# Fitting an antibody to a mixed surface on TsaE

Acids, bases and hydrophobic side chains lie close together on this largely helical site of TsaE, a tRNA threonylcarbamoyladenosine biosynthesis protein from Gammaproteobacteria. A binder must cover the greasy parts without leaving nearby charges stranded. All structures and binding effects here come from computation, not experiment.

Target: MQIKLRNTEATEAFGAELSRLLPHKCLIFLKGQLGAGKTTLVRGLLRAFGHQGAVKSPTYTLVEEYMSNGRAVIHFDLYRLSDPEELEWIGINDYLDQDAVCLIEWPEMGEGFLPEPDLVLTLSVVGQERNLKVETSNLSVKNFLSSVIKQRHTAIL

Starting antibody Fv: VH: QVQLVQSGAEVKKPGSSVKVSCKASGGTSSYYSDSWVRQAPGQGLEWMGRILYIFELANYAQKFQGRVTITADKSTSTAYMELSSLRSEDTAVYYCARIGYAPGSPGTGFEYWGQGTLVTVSS VL: DIQMTQSPSSVSASVGDRVTITCRASQGNYNQLAWYQQTPGKAPKLLIYAASNLQSGVPSRFSGSGSGTDFTLTISSLQPEDFATYYCQQEEAFVETFGPGTKVDIK

Predicted starting complex, target first:
Amino acid sequence: MQIKLRNTEATEAFGAELSRLLPHKCLIFLKGQLGAGKTTLVRGLLRAFGHQGAVKSPTYTLVEEYMSNGRAVIHFDLYRLSDPEELEWIGINDYLDQDAVCLIEWPEMGEGFLPEPDLVLTLSVVGQERNLKVETSNLSVKNFLSSVIKQRHTAIL
Amino acid sequence: QVQLVQSGAEVKKPGSSVKVSCKASGGTSSYYSDSWVRQAPGQGLEWMGRILYIFELANYAQKFQGRVTITADKSTSTAYMELSSLRSEDTAVYYCARIGYAPGSPGTGFEYWGQGTLVTVSS
Amino acid sequence: DIQMTQSPSSVSASVGDRVTITCRASQGNYNQLAWYQQTPGKAPKLLIYAASNLQSGVPSRFSGSGSGTDFTLTISSLQPEDFATYYCQQEEAFVETFGPGTKVDIK
Repeated sequence: MQIKLRNTEATEAFGAELSRLLPHKCLIFLKGQLGAGKTTLVRGLLRAFGHQGAVKSPTYTLVEEYMSNGRAVIHFDLYRLSDPEELEWIGINDYLDQDAVCLIEWPEMGEGFLPEPDLVLTLSVVGQERNLKVETSNLSVKNFLSSVIKQRHTAIL
Repeated sequence: QVQLVQSGAEVKKPGSSVKVSCKASGGTSSYYSDSWVRQAPGQGLEWMGRILYIFELANYAQKFQGRVTITADKSTSTAYMELSSLRSEDTAVYYCARIGYAPGSPGTGFEYWGQGTLVTVSS
Repeated sequence: DIQMTQSPSSVSASVGDRVTITCRASQGNYNQLAWYQQTPGKAPKLLIYAASNLQSGVPSRFSGSGSGTDFTLTISSLQPEDFATYYCQQEEAFVETFGPGTKVDIK
């Protein structure tokens, strides 16, 4: 399913709505080119859980953990991963076993060392807007997107 | 600080419609939602539906499906609830309510409530 | 549809009493349960969010607990201003459901 996100505010709003649709434990892959809005979406989700601080992609640290209002979020950025085996060094499976929403930017860099995700979000740049492709079996997310598409004919947010 | 101000009390005849407004001030984000909750005299709280402001997407409780329409005007920061085919049992106080998304807000639960609008349905 | 029950439907209590109100949901909601206080003639007031988090400005004698389908609001030492009706509320897939309420009356 695909929708358009009109601006940064819409991208953050989508992240905020995900926070209300997701179970406590969920693996999410975030795909898209640099500057496509992956971290903006994560910021929206974290703010909806009550996070008050800055949200930056952990490009150099690989992982950042958050706890807000009883919800755990673990944000990964694999952009600078030189060898997928580095995921074993950080104990990726120990992170993924936690009762947390795990968001992985650049999951393709860890191919072969990541399990199947519950949700794949692909952001692409279209002028000043973003196209968001969503792949999931989660019925709440599917129903939300179907409603947006039906109401807006072209699903522009 | 978000404040929700509703339109005034109304007296309606059975079979007519009512449209209640809820104007917000003090909000800084467009990704919040406004819900509508009613309370008949001596009764509990009953959720009617919501509108997701930025998406202009409404969801309704099954009981009100087909009779309620919730809309928003982003330019005036005003949400509307319209209930059609009114009956005497629709006599109630109608509230708008909002989840807080500001830093330090809970992000869940209705932090902000309007003052309520009494709608009386009588012949 | 989510169905909510509350127990008891009413309770008579004295100032200083410990009051416990329970809420049961027909399905789990990832602990997205809220508690509200309502005094006559006023809008509801949020007390507890996410099952156990105390809302800003709410006295510490109020506490929430529970998970899954069973939740509890506790008032550790009832005060004169606590005589009100209490509602639980949960959200699932953007649908909100309120419990039927529990009235706390002076004995």

H: and L: mark heavy and light chain residues, numbered sequentially along each chain; unprefixed residues belong to the target. Each variant is compared with the working design, the best so far. This is initially the starting antibody, which cannot be docked with confidence.

## L to D at position H:57, P to G at position H:103

What do an acidic CDR-H2 and a more flexible CDR-H3 do? The variant is predicted to bind worse. Neither it nor the start has a reliable pose, so contacts offer no explanation.

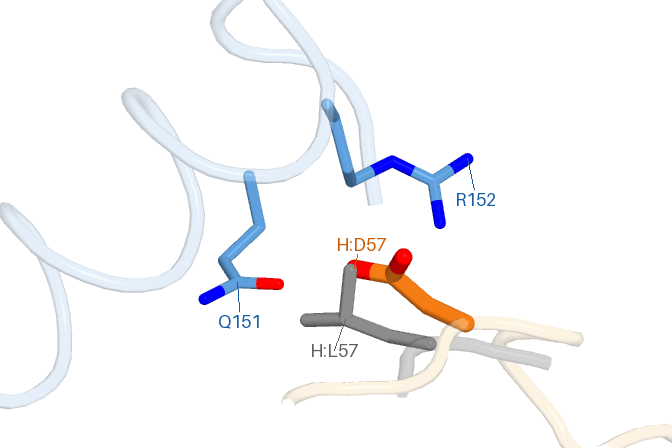
H:L57D near Q151 and R152, old binder overlaid on the new pose, with the old side chain gray, the new orange and target residues blue. Only one of the repeated predictions is pictured each time, with dashes for its possible hydrogen bonds; only those that persist from model to model count as bonds in the text.

## L to F at position H:52, G to E at position H:107

How does an aromatic ring in CDR-H2 fare alongside an acid in CDR-H3? Predicted affinity decreases. Placement remains uncertain, leaving the cause unknown.

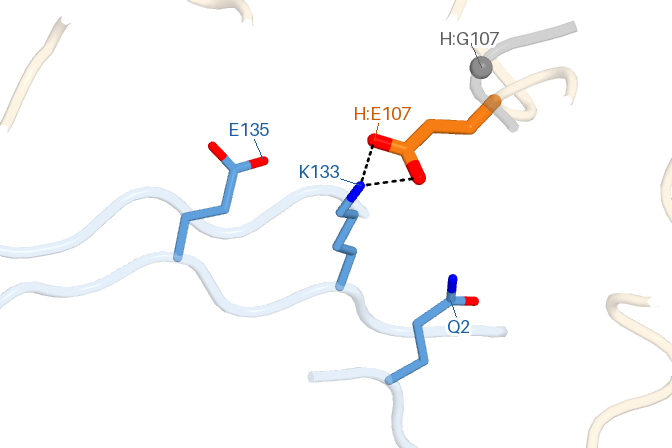
H:G107E near Q2, K133 and E135, old binder overlaid on the new pose.

## F to E at position H:55, A to H at position L:50

What if CDR-H2 and CDR-L2 become more polar? The predicted effect is negative, again with no dependable interface to interpret.

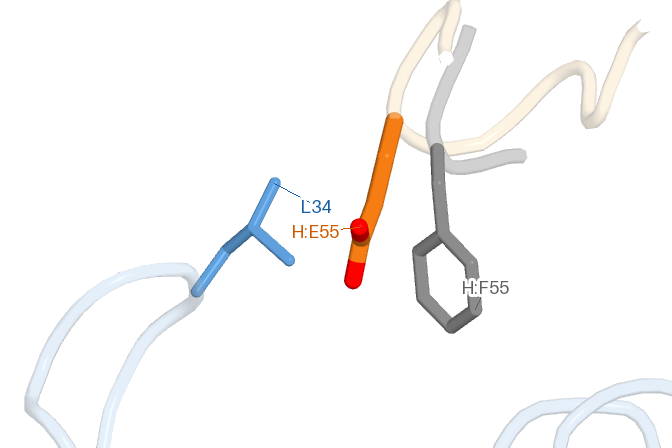
H:F55E near L34, old binder overlaid on the new pose.

## T to I at position H:108, N to D at position L:31

What follows from a greasier CDR-H3 and an acid in CDR-L1? This variant is predicted to bind better and becomes the working design. A credible pose appears, in which H:I108 grazes N69 and L:D31 grazes N69 and G70. Such faint contacts do not explain the gain.

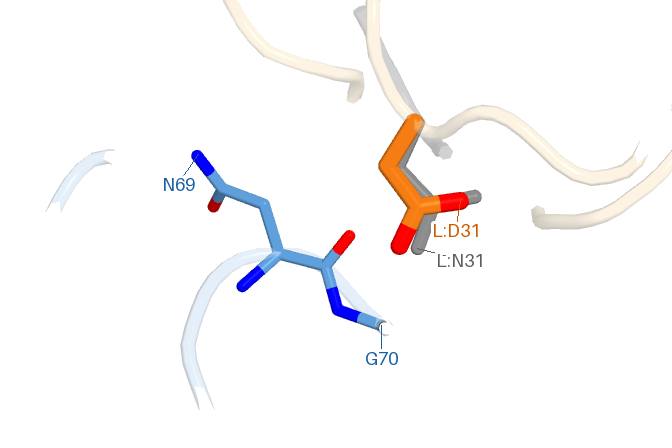
L:N31D near N69 and G70, old binder overlaid on the new pose.

## Y to F at position H:31, G to S at position H:107

What happens when CDR-H1 loses a hydroxyl and CDR-H3 gains one? Predicted affinity decreases sharply, and the pose becomes unreliable. H:Y31 packs against A13 and A16 and hydrogen-bonds to E17, a bond phenylalanine's side chain cannot make. Serine also restricts the backbone at H:G107, which skims R20. Either could matter.

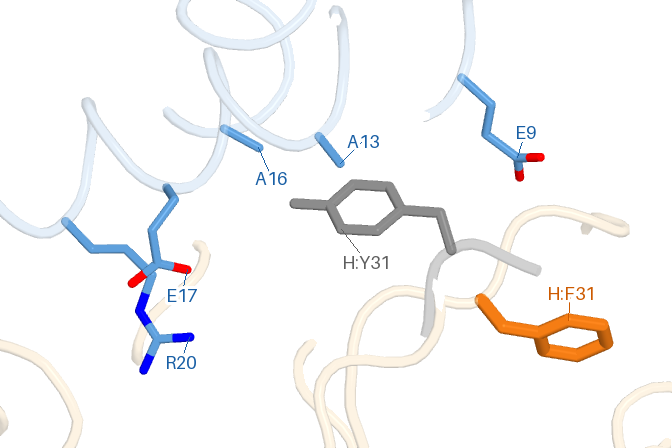
H:Y31F with E9, A13, A16, E17 and R20.

## L to F at position H:57, Y to R at position H:101

How do a ring in CDR-H2 and a base in CDR-H3 combine? The variant is a much poorer predicted binder, with no trustworthy placement. H:L57 sits against F144, S147, V148 and Q151, and H:Y101 against R20. Arginine beside R20 could be repelled, though this pair cannot establish that.

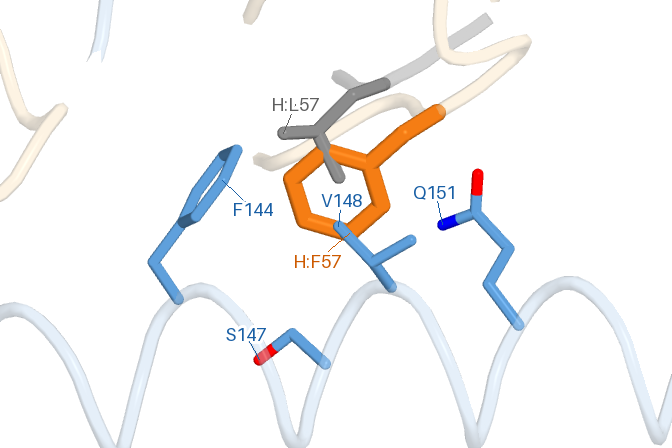
H:L57F with F144, S147, V148 and Q151.

## Y to T at position H:31, D to N at position L:31

What about a small alcohol in CDR-H1, with CDR-L1's amide restored? The pair is computed to be strongly unfavorable, and the pose is lost. Threonine probably cannot span A13, A16 and E17 as tyrosine does, but the reversion also undoes half of the earlier successful pair.

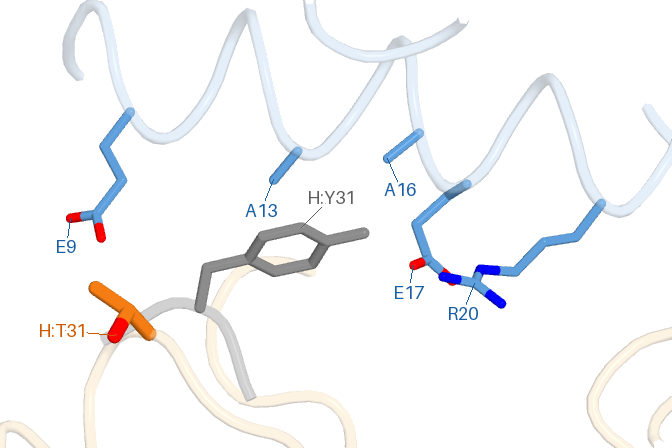
H:Y31T with E9, A13, A16, E17 and R20, the variant overlaid on the earlier pose.

## L to M at position H:52, G to L at position H:107

How do a flexible methionine in CDR-H2 and a leucine in CDR-H3 fare? The variant is predicted to bind far worse and no longer docks convincingly. H:L52 rests against E17, and H:G107 lies near R20. Every replacement tried at either position accompanies a loss, hinting at tight shape requirements, although none is tested alone.

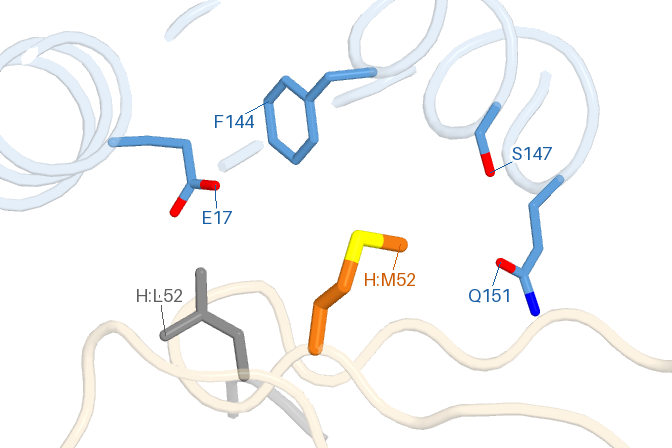
H:L52M with E17, F144, S147 and Q151.

## Y to L at position H:31, E to N at position H:56

What if CDR-H1 gives up a ring and CDR-H2 a charge? The predicted effect is strongly negative, leaving no reliable pose. Leucine cannot reproduce tyrosine's hydrogen bond to E17. H:E56 only brushes Q151 and R152, but neutralizing it may weaken attraction to the arginine.

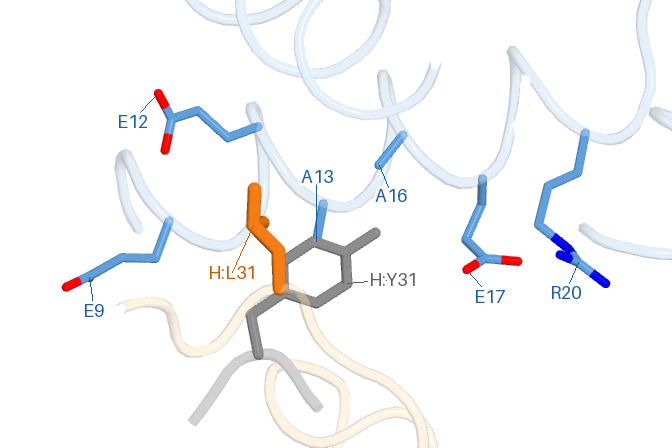
H:Y31L with E9, E12, A13, A16, E17 and R20.

## S to R at position H:29, D to L at position L:31

What do a base in CDR-H1 and a hydrophobe in CDR-L1 bring? Predicted affinity is about unchanged, so the working design stays. H:S29's hydrogen bond to E9 gives way to a glancing contact, while L:L31 packs against N69 and H:Y101 gains A16. H:Y31 loses its A16 packing and its bonds to E9 and E17, so those bonds appear dispensable here.

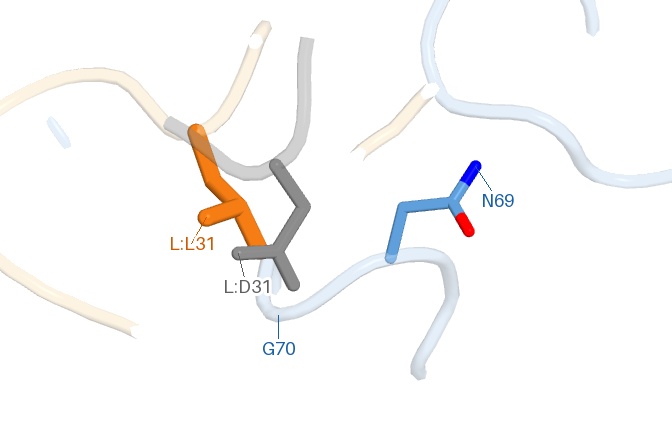
L:D31L with N69 and G70.

## Y to F at position H:31, D to E at position L:31

How do two conservative substitutions in CDR-H1 and CDR-L1 behave? The variant is a far poorer predicted binder and cannot be placed confidently. One removes the hydroxyl near E17; the other lengthens the acid near N69. All four variants replacing H:Y31 fare badly, which implicates the tyrosine, although each carries a second substitution.

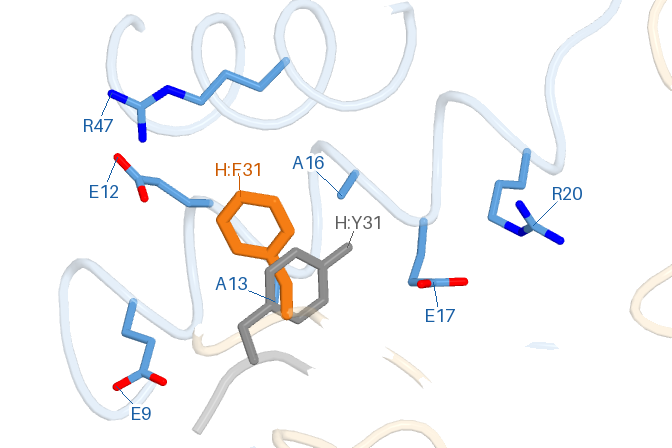
H:Y31F with E9, E12, A13, A16, E17, R20 and R47.

## S to N at position H:30, A to V at position H:58

What comes of enlarging two small residues in CDR-H1 and CDR-H2? Predicted affinity decreases, and the pose turns uncertain. H:S30 bonds to E9 through both side chain and backbone, and the H:A58 backbone bonds to Q151. Added bulk may disturb either arrangement.

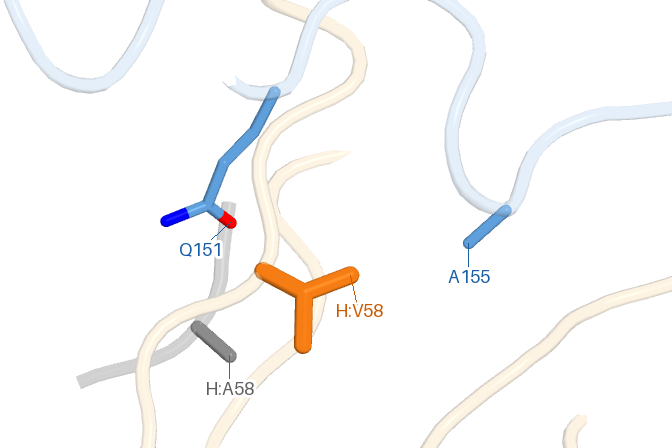
H:A58V with Q151 and A155.

## F to L at position H:55, L to F at position H:57

What if two CDR-H2 hydrophobes trade places? The swap is computed to be favorable and enters the working design. H:L55 keeps its E17 packing and backbone bond to R152 but covers less than phenylalanine, which also reaches A10, A13, F14, F144 and L157. H:F57 retains leucine's four neighbors.

H:E56 gains a salt bridge to R152 and the CDR-H3 backbone bonds to Q52, while CDR-H1 loses bonds to E9. The benefit may come from this reseating. Since H:F57 is tolerated here, H:R101 becomes the likelier cause of their earlier joint loss.

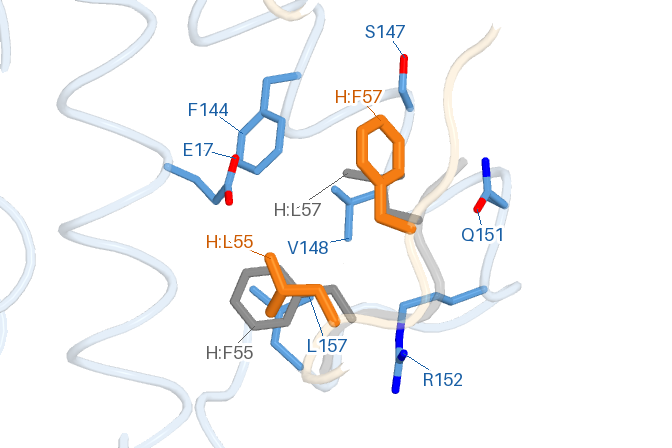
H:F55L and H:L57F with E17, F144, S147, V148, Q151, R152 and L157.

## I to V at position H:54, Q to R at position L:32

How does trimming CDR-H2 combine with a base in CDR-L1? The variant is a better predicted binder, and both substitutions are kept. H:V54 adds A10 to isoleucine's E9 contact. Glutamine at L:32 only skims R71, whereas arginine packs against R20 despite their like charges. H:L55 gains F14, H:Y101 gains A16, and H:E56 forms a salt bridge with R6. Closer packing may outweigh the repulsion.

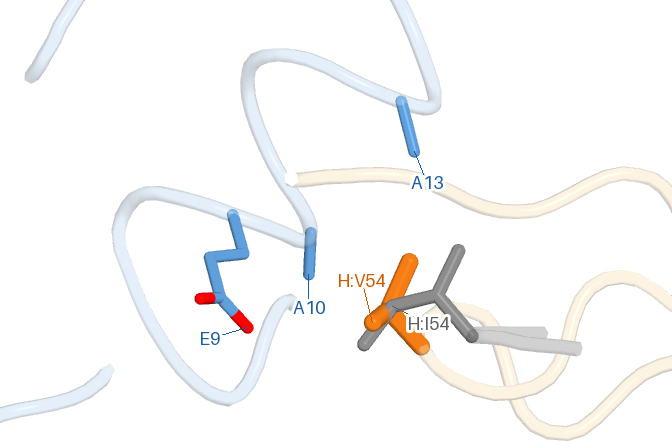
H:I54V with E9, A10 and A13.

## R to H at position H:50, F to L at position L:94

What do smaller residues in CDR-H2 and CDR-L3 do? Predicted affinity increases, making this the working design. H:R50 forms a salt bridge with E17 but lies close to R20; histidine makes no lasting contact. L:L94 adds R20 and L21 to phenylalanine's F144 contact. H:Y32 gains packing on A16 and E17 and a hydrogen bond to R20, while H:V54 and H:L55 shed some contacts. A better fit around R20 is a plausible reason.

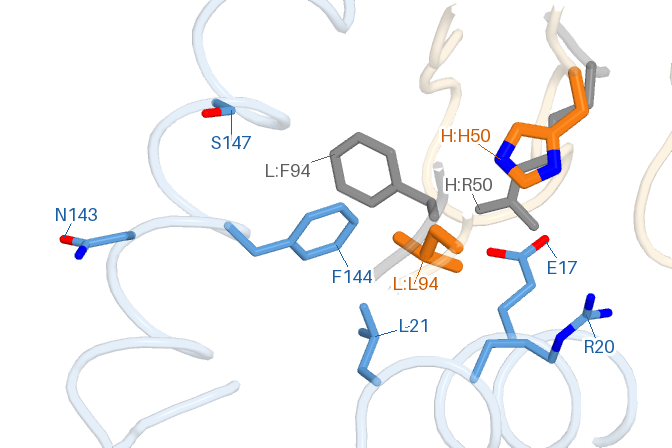
L:F94L and H:R50H with E17, R20, L21, N143, F144 and S147.

## H to R at position H:50, A to T at position H:58

What if CDR-H2 regains arginine and adds a hydroxyl? The predicted effect is neutral, and neither substitution is kept. The E17 salt bridge and proximity to R20 return, and H:T58 adds a second hydrogen bond to Q151. The pose shifts, trading H:Y32 packing for H:V54 and H:L55 packing. This hints that L:L94 drives the preceding gain, though threonine could mask a cost of arginine.

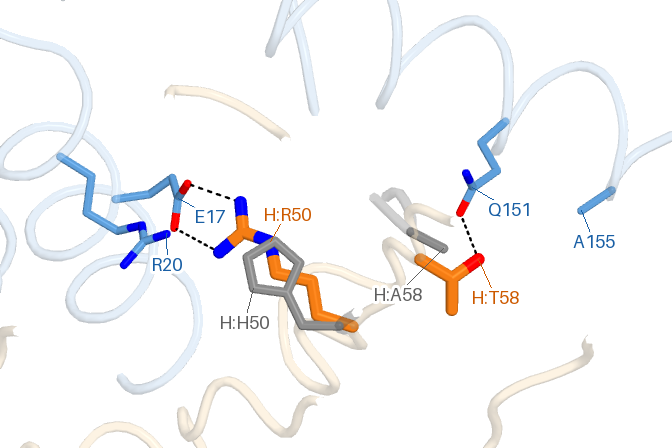
H:A58T and H:H50R with E17, R20, Q151 and A155.

## P to D at position H:103, P to Y at position H:106

How does CDR-H3 respond to replacing two prolines? The variant is predicted to bind much worse. H:D103 loses proline's faint R47 contact. H:Y106 packs against A16, R47 and A48, where proline merely brushes R47, G50 and Q52, and L:Y30 gains a bond to H24. However, H:Y32 loses its bond to R20, and H:Y53 and H:V54 their backbone bonds to E17. A reshaped loop may be unseating these anchors.

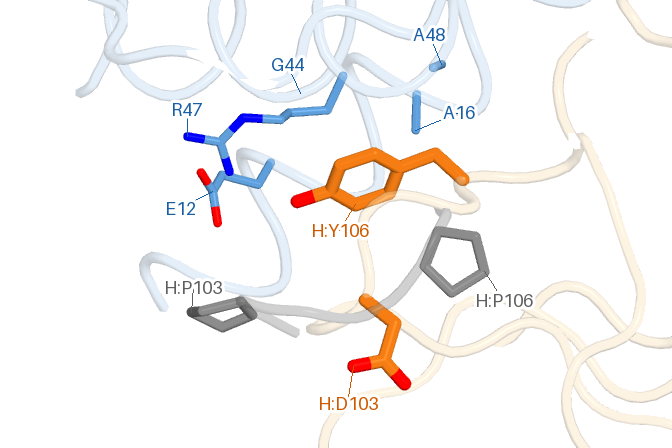
H:P106Y and H:P103D with E12, A16, G44, R47 and A48, old binder overlaid on the new pose.

## What this target favors

The best design carries H:H50, H:V54, H:L55, H:F57, H:I108, L:D31, L:R32 and L:L94. It is predicted to bind far better than the start, with moderate confidence in its interface.

Final sequence: VH: QVQLVQSGAEVKKPGSSVKVSCKASGGTSSYYSDSWVRQAPGQGLEWMGHILYVLEFANYAQKFQGRVTITADKSTSTAYMELSSLRSEDTAVYYCARIGYAPGSPGIGFEYWGQGTLVTVSS VL: DIQMTQSPSSVSASVGDRVTITCRASQGNYDRLAWYQQTPGKAPKLLIYAASNLQSGVPSRFSGSGSGTDFTLTISSLQPEDFATYYCQQEEALVETFGPGTKVDIK

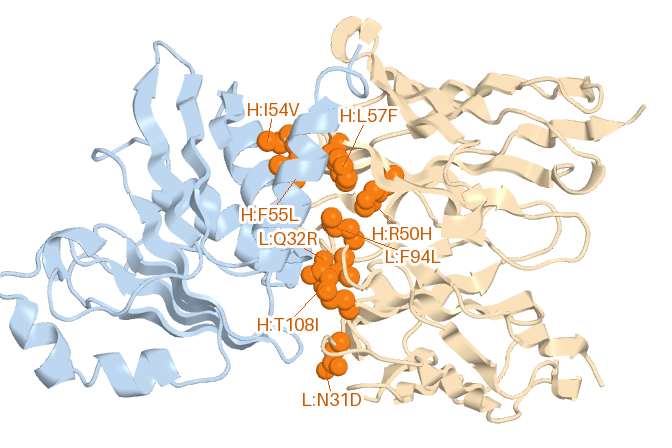
The final complex, with the target pale blue, the binder pale orange and side chains that differ from the start as orange spheres.

The predictions favor a hydrophobic CDR-H2: compact aliphatic residues at H:54 and H:55 against F14, and a ring at H:57 against F144 and V148. Backbone groups at H:53 to H:55 bond to E17, and the H:58 backbone to Q151. Heavy chain framework residues, including H:A72 through its backbone, hold the target's tail from A155 to L157.

The target's arginines are met by acids, H:E56 at R152 and L:E91 and L:E96 at R20. Tyrosine at H:32 and leucine at L:94 complete the packing around R20.

Because substitutions come in pairs, the cautions are tentative. The predictions disfavor replacing H:Y31, though it is not among the final contacts, as well as altering H:L52 or H:G107, placing arginine at H:101, and removing both CDR-H3 prolines. Extra packing is not favored when it costs the hydrogen bonds to E17 and R20.